The starting design was a 126-residue nanobody modelled against a FimD/PapC C-terminal domain-containing protein from Gammaproteobacteria. All structures here were computed, and every change in binding reflects how a prediction model judged the interface, not a measurement.

Target: MKFETDQRRPFQLRAQRADGAPLPFGAEVKDENDRSVGFVGQASVLYLRAEQPPTALTVQLRDGRCHIAKPTLALDASPGVCR

Starting design: QVQLQESGGGLVAAGGSLRLSCAASGNIFRIIETGWYRQAPGKERELVASITRDGRTDYADSVKGRFTISRDNAKNTVYLAMASLKPEDTAVYYCAALGVGRGSGSGSGYDIYFYWGQGTQVTVSS

In silico complex, binder last:
């Protein structure tokens, strides 16, 4: 009998704040259902793992949060803008 | 379960040097990036330096030219070499790692986590 296999897939994207500043290293990232899916790494690269491609992201900041609607989950795309 | 252990803190005179170490152990699938934070009394915790798995480094402006982050893949250890220390560098220094690991609770899959060490005190006397 086989137990469950990991169904989560890796996704990565670049992102930035509305003013173009990088997102802070270590910030938590949640999906459209408020589930934690990853964290912000160096150079504002978001490292994510989820079963399905997230359709929206929320980045948790020290003094609030910002949202990326309809993110393109690829490193070679234009940076997602977190508003 | 991943554990990060800092070492190398202590008391040093201004102008002196210290090297901090961060050793990662436990059930780690992969460490993606490691960083050093510091928190002085009454201040917010701030990122000091970070390093990627492939060796790219980044530094806070306040420490550029004085601090160097590096890693030893064979020992699974990241270092922060601190030179030309100033009293304003006095803080608890924390190692943090962005990695892939297994969570507890309902799922048995791998997730992205941000792990923290317990901290090591650095005190720079004037």
């Amino acid at each position: 009998m086989k137990f469950e296999t990991d169904q989560r897939r890796p996704f990565q994207l670049r992102a930035q704040r509305a003013d173009g500043a990088p997102l802070p290293f270590g910030a938590e990232v949640k999906d459209e259902n408020d589930r934690s899916v990853g964290f912000v790494g160096q150079a504002s690269v978001l490292y994510l793992r989820a079963e399905q491609p997230p359709t929206a992201l929320t980045v948790q900041l020290r003094d609030g949060r910002c949202h990326i609607a309809k993110p393109t989950l690829a490193l070679d795309a234009s940076p997602g803008v977190c508003r | 379960q991943v554990q990060l252990q800092e070492s190398g803190g202590g008391l040093v005179a201004a102008g002196g040097s210290l090297r901090l170490s961060c050793a990662a152990s436990g059930n780690i699938f992969r460490i993606i990036e490691t960083g050093w934070y510091r928190q002085a009394p009454g201040k917010e915790r701030e990122l000091v330096a970070s390093i990627t798995r492939d060796g790219r480094t980044d530094y806070a402006d306040s420490v550029k030219g004085r601090f160097t982050i590096s890693r030893d893949n064979a020992k699974n250890t990241v270092y922060l070499a601190m030179a030309s220390l100033k009293p304003e560098d006095t803080a608890v220094y924390y190692c943090a790692a962005l990695g892939v690991g297994r969570g507890s609770g309902s799922g048995s899959g791998y997730d992205i986590y941000f792990y923290w060490g317990q901290g090591t005190q650095v005190t720079v006397s004037s």

Numbering is sequential along each chain, rather than by an antibody scheme. The nanobody lay across the target's strands and adjoining loops, with its E33, Y37, L47, S50 and F114 gathered around target F25. CDR2 met target Q42, CDR1 met target Y47, and CDR3 ran over target G38, F39, L48 and R49. At the edges, binder D111 and E44 formed salt bridges with target R8 and R62, respectively. This design was the first running best.

## Mutant 1: D58T

Against the target, the D58T mutant was predicted to perform far worse than the running best. In CDR2, D58 had rested against target Q42, and with threonine there the model could not place the binder reliably. Threonine lacks the charge and branches close to the backbone, and either difference may have mattered.

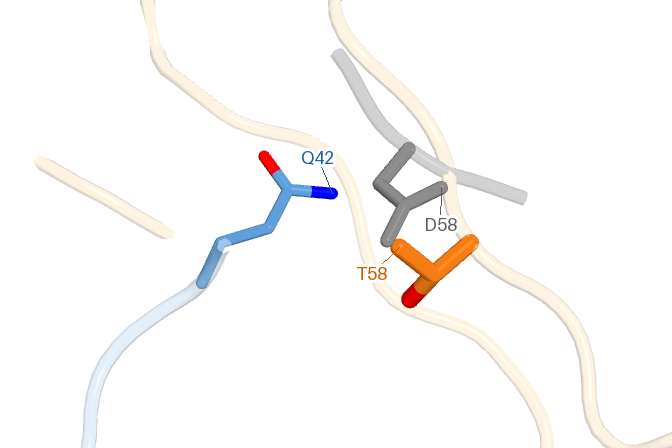
D58T beside target Q42, with the old side chain gray, the new one orange and target residues blue. Each close-up shows one of several predicted models, with close polar atoms joined by dashes; the text counts only contacts that most of the models share.

## Mutant 2: I32G, F114L

Within the binder, the I32G and F114L changes decreased predicted affinity. Glycine gave up the contact that I32 in CDR1 had made with target Y47, while L114 in CDR3 still reached target F25, G26 and F39. Binder L98 also lost target Y47, D58 lost target Q42, and Y110 lost its backbone hydrogen bond to target R49. Reduced hydrophobic cover was a plausible cause, though either change could have been responsible.

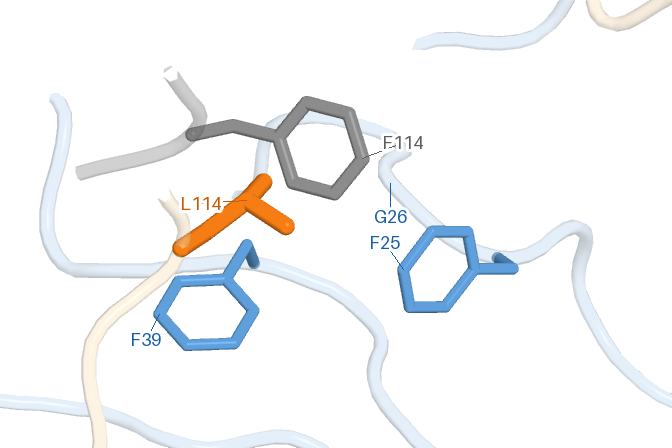
F114L with target F25, G26 and F39.

## Mutant 3: D58S, F114L

Engineered into the running best, D58S and F114L loosened predicted binding. The small S58 kept the contact with target Q42, but L114 touched only target G26 and F39, losing F25. Binder I112 gained target Y47, while D111 no longer lay against target R8. Leucine may have been an incomplete substitute for the broad aromatic ring.

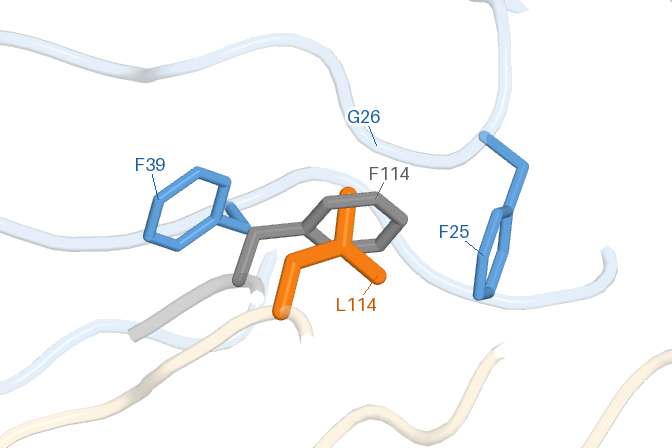
F114L among target F25, G26 and F39.

## Mutant 4: T57R, Y110K

What the T57R, Y110K mutant did to predicted binding, relative to the running best, was reduce it. T57 in CDR2 had only grazed target Q42, and Y110 in CDR3 had made backbone hydrogen bonds with target D6 and R49. No dependable pose emerged for the mutant. Both changes added positive charge, which might have been unwelcome near target R49.

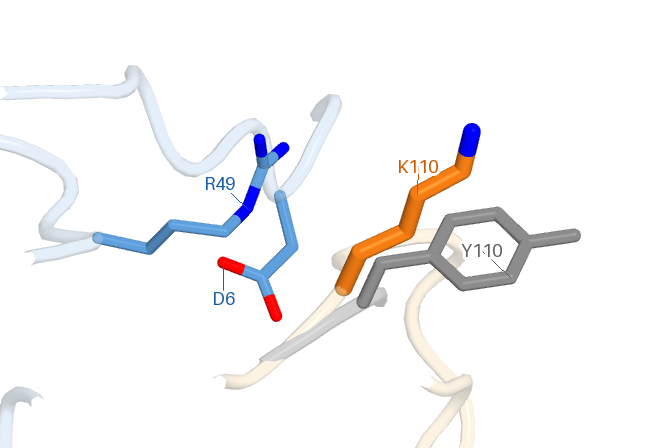
Y110K with target D6 and R49.

## Mutant 5: E33Y, F114I

When E33Y and F114I were introduced, the modelled complex was weaker. E33 in CDR1 had touched target F25, G41, Q42 and Y47, hydrogen bonding to the Q42 backbone and to Y47. Tyrosine kept only F25. The binder adopted a different pose, with I114 against target F39, L48 and R49, away from F25 and G26. Losing the glutamate's hydrogen bonds may have helped dislodge it.

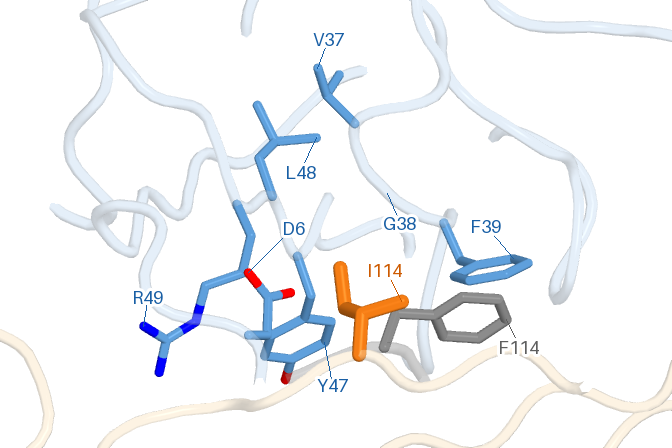
F114I near target F39, Y47, L48 and R49, with the old binder laid onto the new pose.

## Mutant 6: S50D

The S50D mutant was predicted to perform far worse against the target than the running best. S50 in CDR2 had sat against target F25 and hydrogen bonded to target Q42, both directly and through the backbone. With aspartate, the placement became uncertain. A larger, charged group probably fitted poorly beside the aromatic ring.

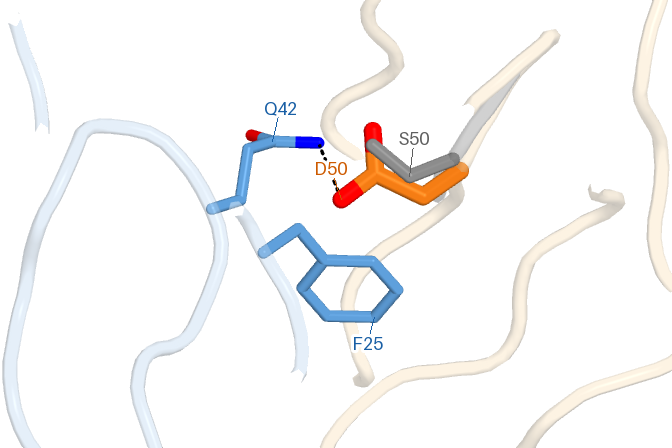
S50D with target F25 and Q42.

## Mutant 7: D58Y, F114M

The D58Y and F114M changes sharply decreased the binder's predicted affinity. D58 had contacted target Q42, and F114 had covered target F25, G26 and F39, but the mutant had no trustworthy pose. Tyrosine may have crowded the first site, or flexible methionine may have supported the second less well than a rigid ring.

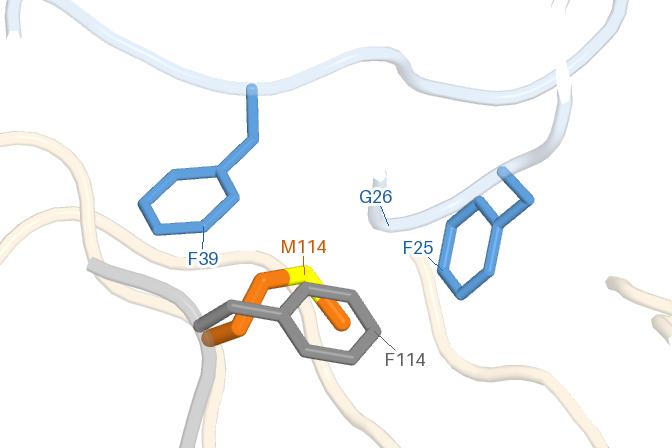
F114M with target F25, G26 and F39.

## Mutant 8: G35N, D111R

Built into the running best, G35N and D111R greatly loosened predicted binding. G35 in CDR1 had just brushed target F25, and D111 in CDR3 had paired with target R8. The model found no convincing arrangement afterward. Arginine could have repelled R8, and asparagine needed room that glycine had not.

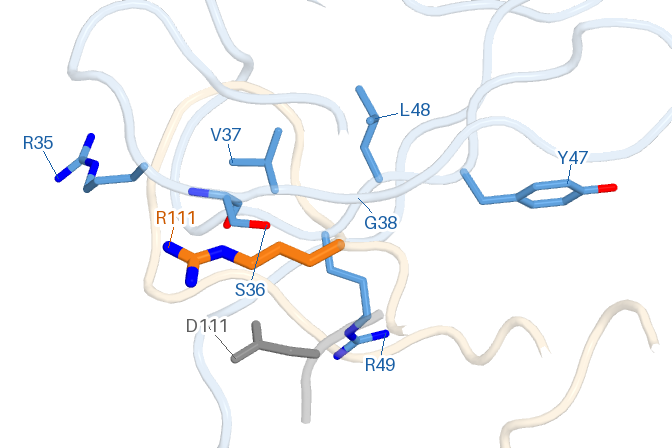
D111R near target V37, G38, Y47, L48 and R49, with the mutant laid onto the earlier pose.

## Mutant 9: G35W, S108L

Relative to the running best, the G35W, S108L mutant reduced predicted binding by a wide margin. Binder G35 had been marginally in contact with target F25, as had S108 in CDR3 with target E4 and R8. Enlarging both left the pose unresolved. A light contact need not mean spare room, and tryptophan probably demanded more than was available.

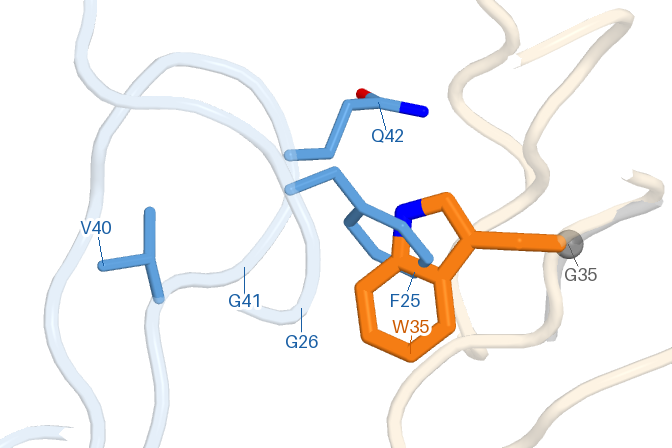
G35W near target F25, G26, G41 and Q42, with the mutant laid onto the earlier pose.

## Mutant 10: D58Y, F114N

With D58Y and F114N introduced, the predicted complex was much weaker. The former contacts with target Q42, F25, G26 and F39 could not be followed, because the pose was unreliable. Polar asparagine seemed a poor partner for the target's phenylalanines, but tyrosine at binder position 58 was again an alternative explanation.

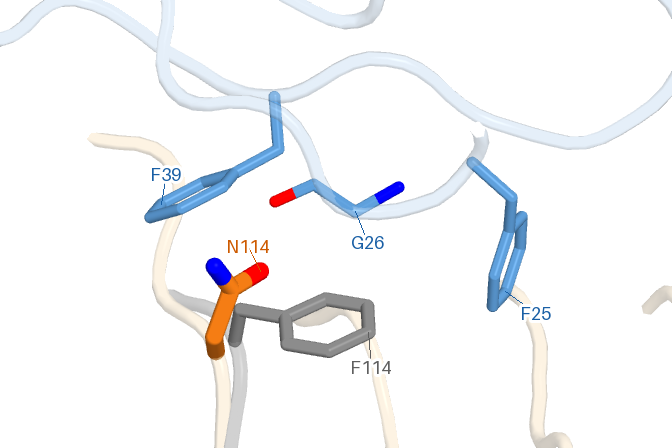
F114N near target F25, G26 and F39, with the mutant laid onto the earlier pose.

## Mutant 11: Y110L, D111S

Against the target, the Y110L, D111S mutant was predicted to perform better than the running best. L110 kept the backbone hydrogen bonds to target D6 and R49 and also nestled against R49, whose long side chain offers a partly nonpolar surface. S111 replaced the salt bridge to target R8 with a hydrogen bond. The salt bridge was thus dispensable in this setting, although neither change could be credited alone. Both were carried forward.

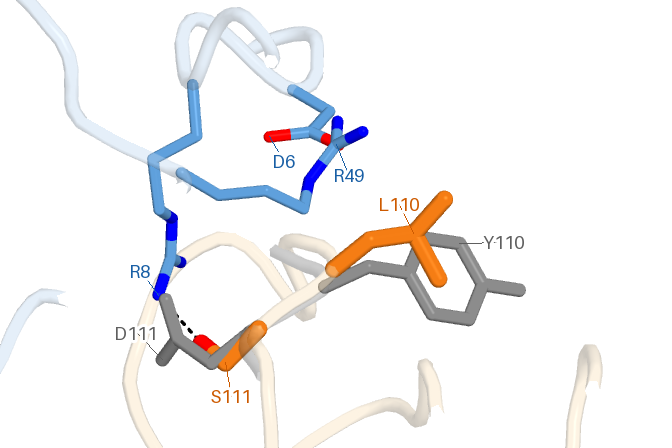
Y110L and D111S with target D6, R8 and R49.

## Mutant 12: E33P, G35A

Within the binder, E33P and G35A caused a large decrease in predicted affinity, and no well-defined pose remained. Proline could not offer the side-chain hydrogen bonds that E33 had made to target Q42 and Y47, and it constrains the backbone. Alanine also added bulk where G35 had skimmed target F25, so the cause was ambiguous.

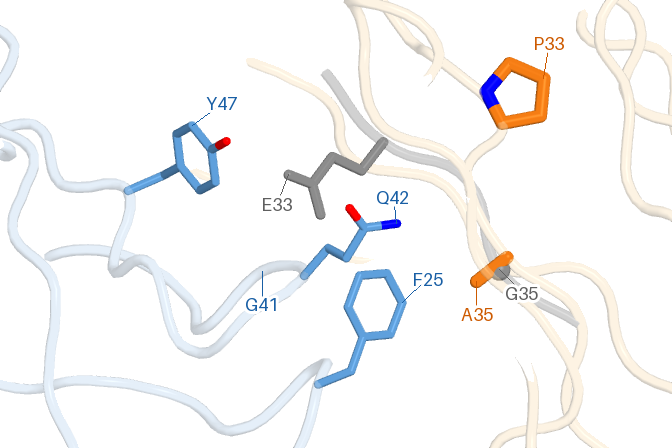
E33P and G35A near target F25, G41, Q42 and Y47, with the mutant laid onto the earlier pose.

## Mutant 13: R56E, D58L

Engineered into the running best, R56E and D58L severely loosened predicted binding. Both CDR2 residues had engaged target Q42, R56 through a backbone hydrogen bond, and the mutant could not be positioned with confidence. A backbone bond needs no particular side chain, so the charge reversal may have acted indirectly, or leucine may have fitted badly beside the polar glutamine.

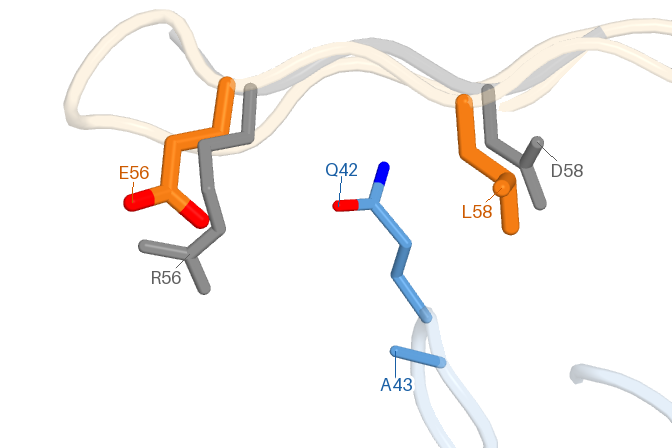
R56E and D58L with target Q42 and A43.

## Mutant 14: I32L, I112V

What I32L and I112V did to predicted binding was improve it. L32 kept the contact with target Y47. In CDR3, the shorter V112 retained target G38, L48 and R49 and exchanged F39 for Y47. These conservative changes may have refined the hydrophobic fit around the tyrosine, and both entered the running best.

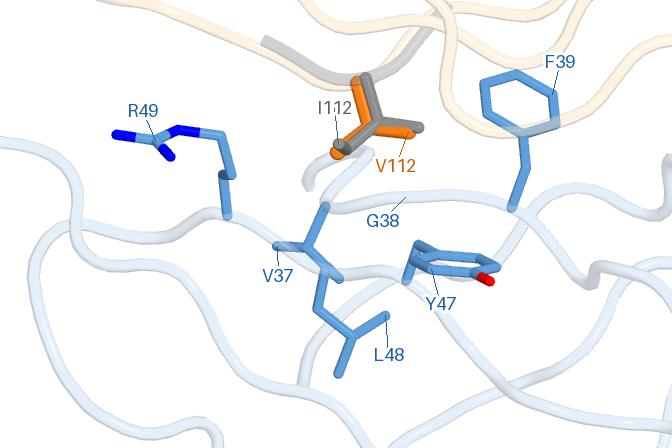
I112V with target G38, F39, Y47, L48 and R49.

## Mutant 15: F114V

When F114V was introduced, the modelled complex was far weaker. Valine still touched target F25 and F39 but no longer reached G26. Binder E33 and L47 also lost contact with target F25, and binder Y37 lost its hydrogen bond to the F25 backbone. This single change suggested that the large ring helped seat the whole cluster around F25.

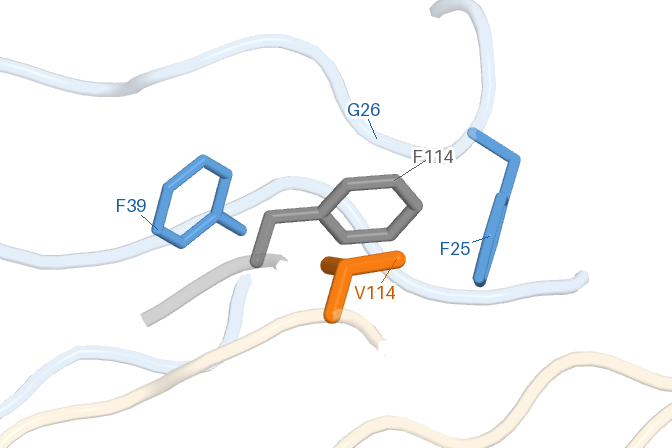
F114V with target F25, G26 and F39.

## Mutant 16: G101S, L110F

The G101S, L110F mutant was predicted to perform worse than the running best. Neither glycine nor serine at CDR3 position 101 made lasting contact with the target. F110, like L110 in the running best, lay against target D6 and R49 and made backbone hydrogen bonds to them. The contacts did not explain the decline.

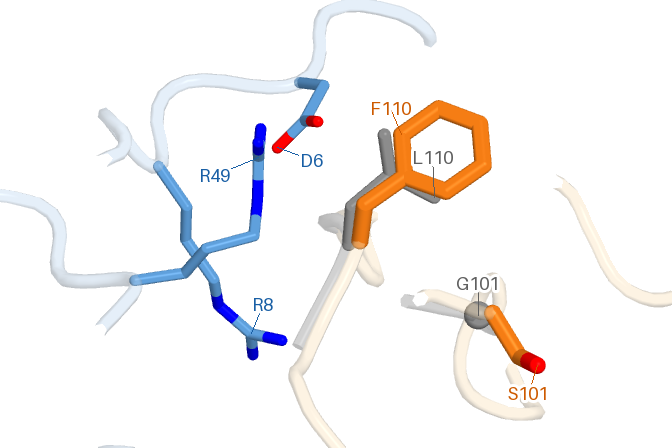
G101S and L110F with target D6, R8 and R49.

## Mutant 17: S50K, R56N

The S50K and R56N changes greatly decreased the binder's predicted affinity. Both original residues had hydrogen bonded to target Q42, and S50 had also touched target F25. The mutant yielded no credible pose. Lysine, like aspartate earlier, may have been too large and charged for position 50, though R56N could have contributed.

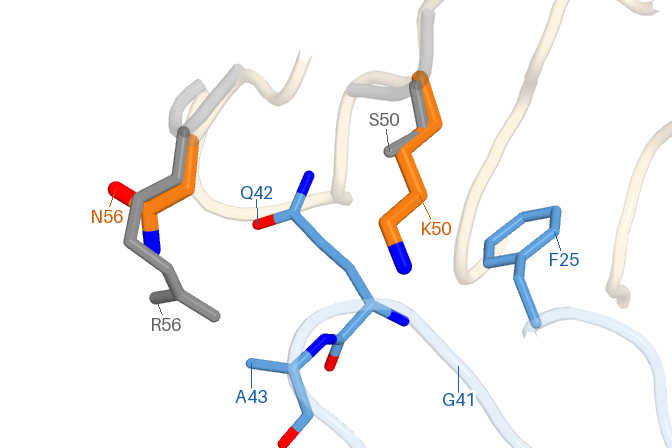
S50K and R56N near target F25, G41, Q42 and A43, with the mutant laid onto the earlier pose.

## Mutant 18: Y113K

Placed in the running best, Y113K tightened predicted binding. Tyrosine and lysine at this CDR3 position each made only glancing contact with target F39, so the contacts did not account for the gain. The change was carried forward.

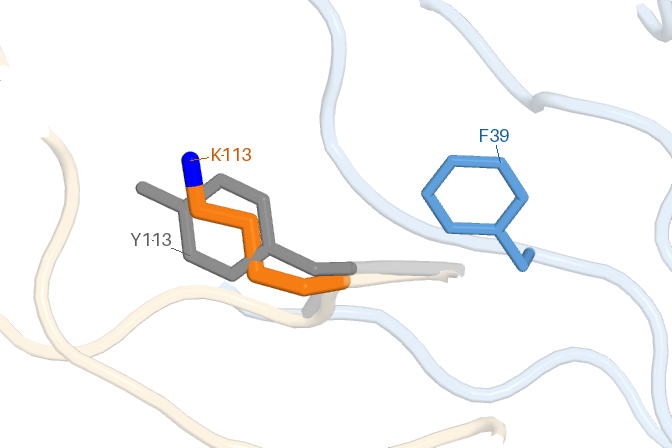
Y113K with target F39.

## Mutant 19: E33V

Relative to the running best, E33V reduced predicted binding substantially. Valine kept target F25 but lost G41, Q42 and Y47, including the hydrogen bonds, and the pose shifted. Binder L98 gained target F25 while S50 lost it, E44 drew away from target R62, and G109 lost a backbone hydrogen bond to target R8. As with tyrosine and proline here, the missing carboxylate probably removed an anchor.

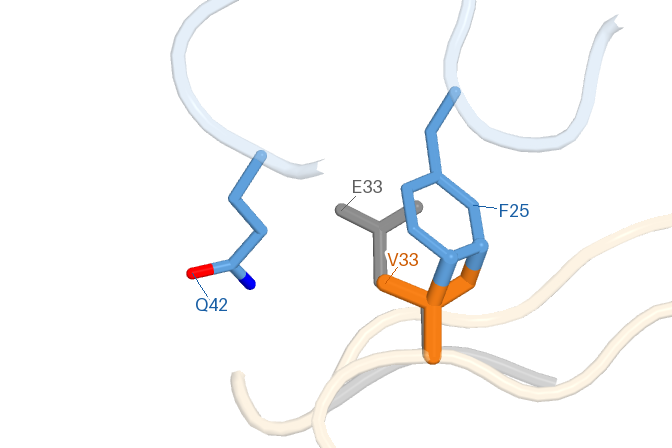
E33V near target F25 and Q42, with the old binder laid onto the new pose.

## The final design

The best design overall was mutant 18, carrying I32L, Y110L, D111S, I112V and Y113K. It was predicted to bind far better than the start, with a confidently modelled interface in which V112 touched both target F39 and Y47.

Final design: QVQLQESGGGLVAAGGSLRLSCAASGNIFRILETGWYRQAPGKERELVASITRDGRTDYADSVKGRFTISRDNAKNTVYLAMASLKPEDTAVYYCAALGVGRGSGSGSGLSVKFYWGQGTQVTVSS

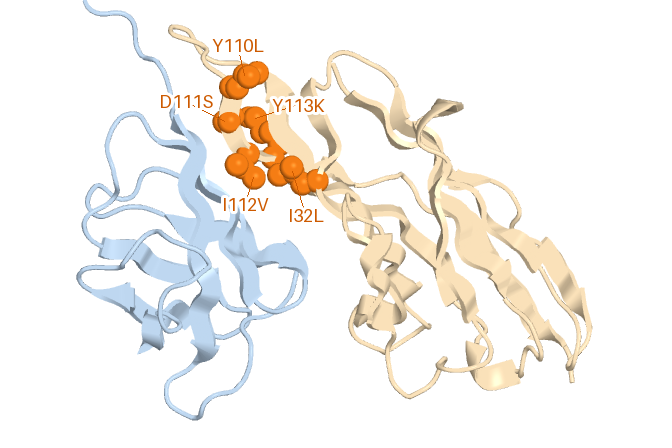
The final complex, with the target pale blue, the binder pale orange and the side chains that differ from the start as orange spheres.

The predictions favored a conserved core around target F25, Q42 and Y47. On the binder, this meant glutamate at 33 for hydrogen bonding, a small neutral serine at 50, aspartate at 58, and phenylalanine at 114 to span target F25, G26 and F39. Single changes supported each of these. Glycine at 35 also looked worth keeping, though it was only changed in pairs. Binder Y37, L47 and E44 contributed contacts but went untested.

Around that core, the predictions favored aliphatic side chains at binder positions 32, 110 and 112, facing target Y47 and R49, along with serine at 111 and lysine at 113. They disfavored shrinking F114, removing the E33 carboxylate and putting charge at 50. Less certainly, they also argued against bulk at 35 or 58, and against positive charge at 110 or 111, near the target's arginines.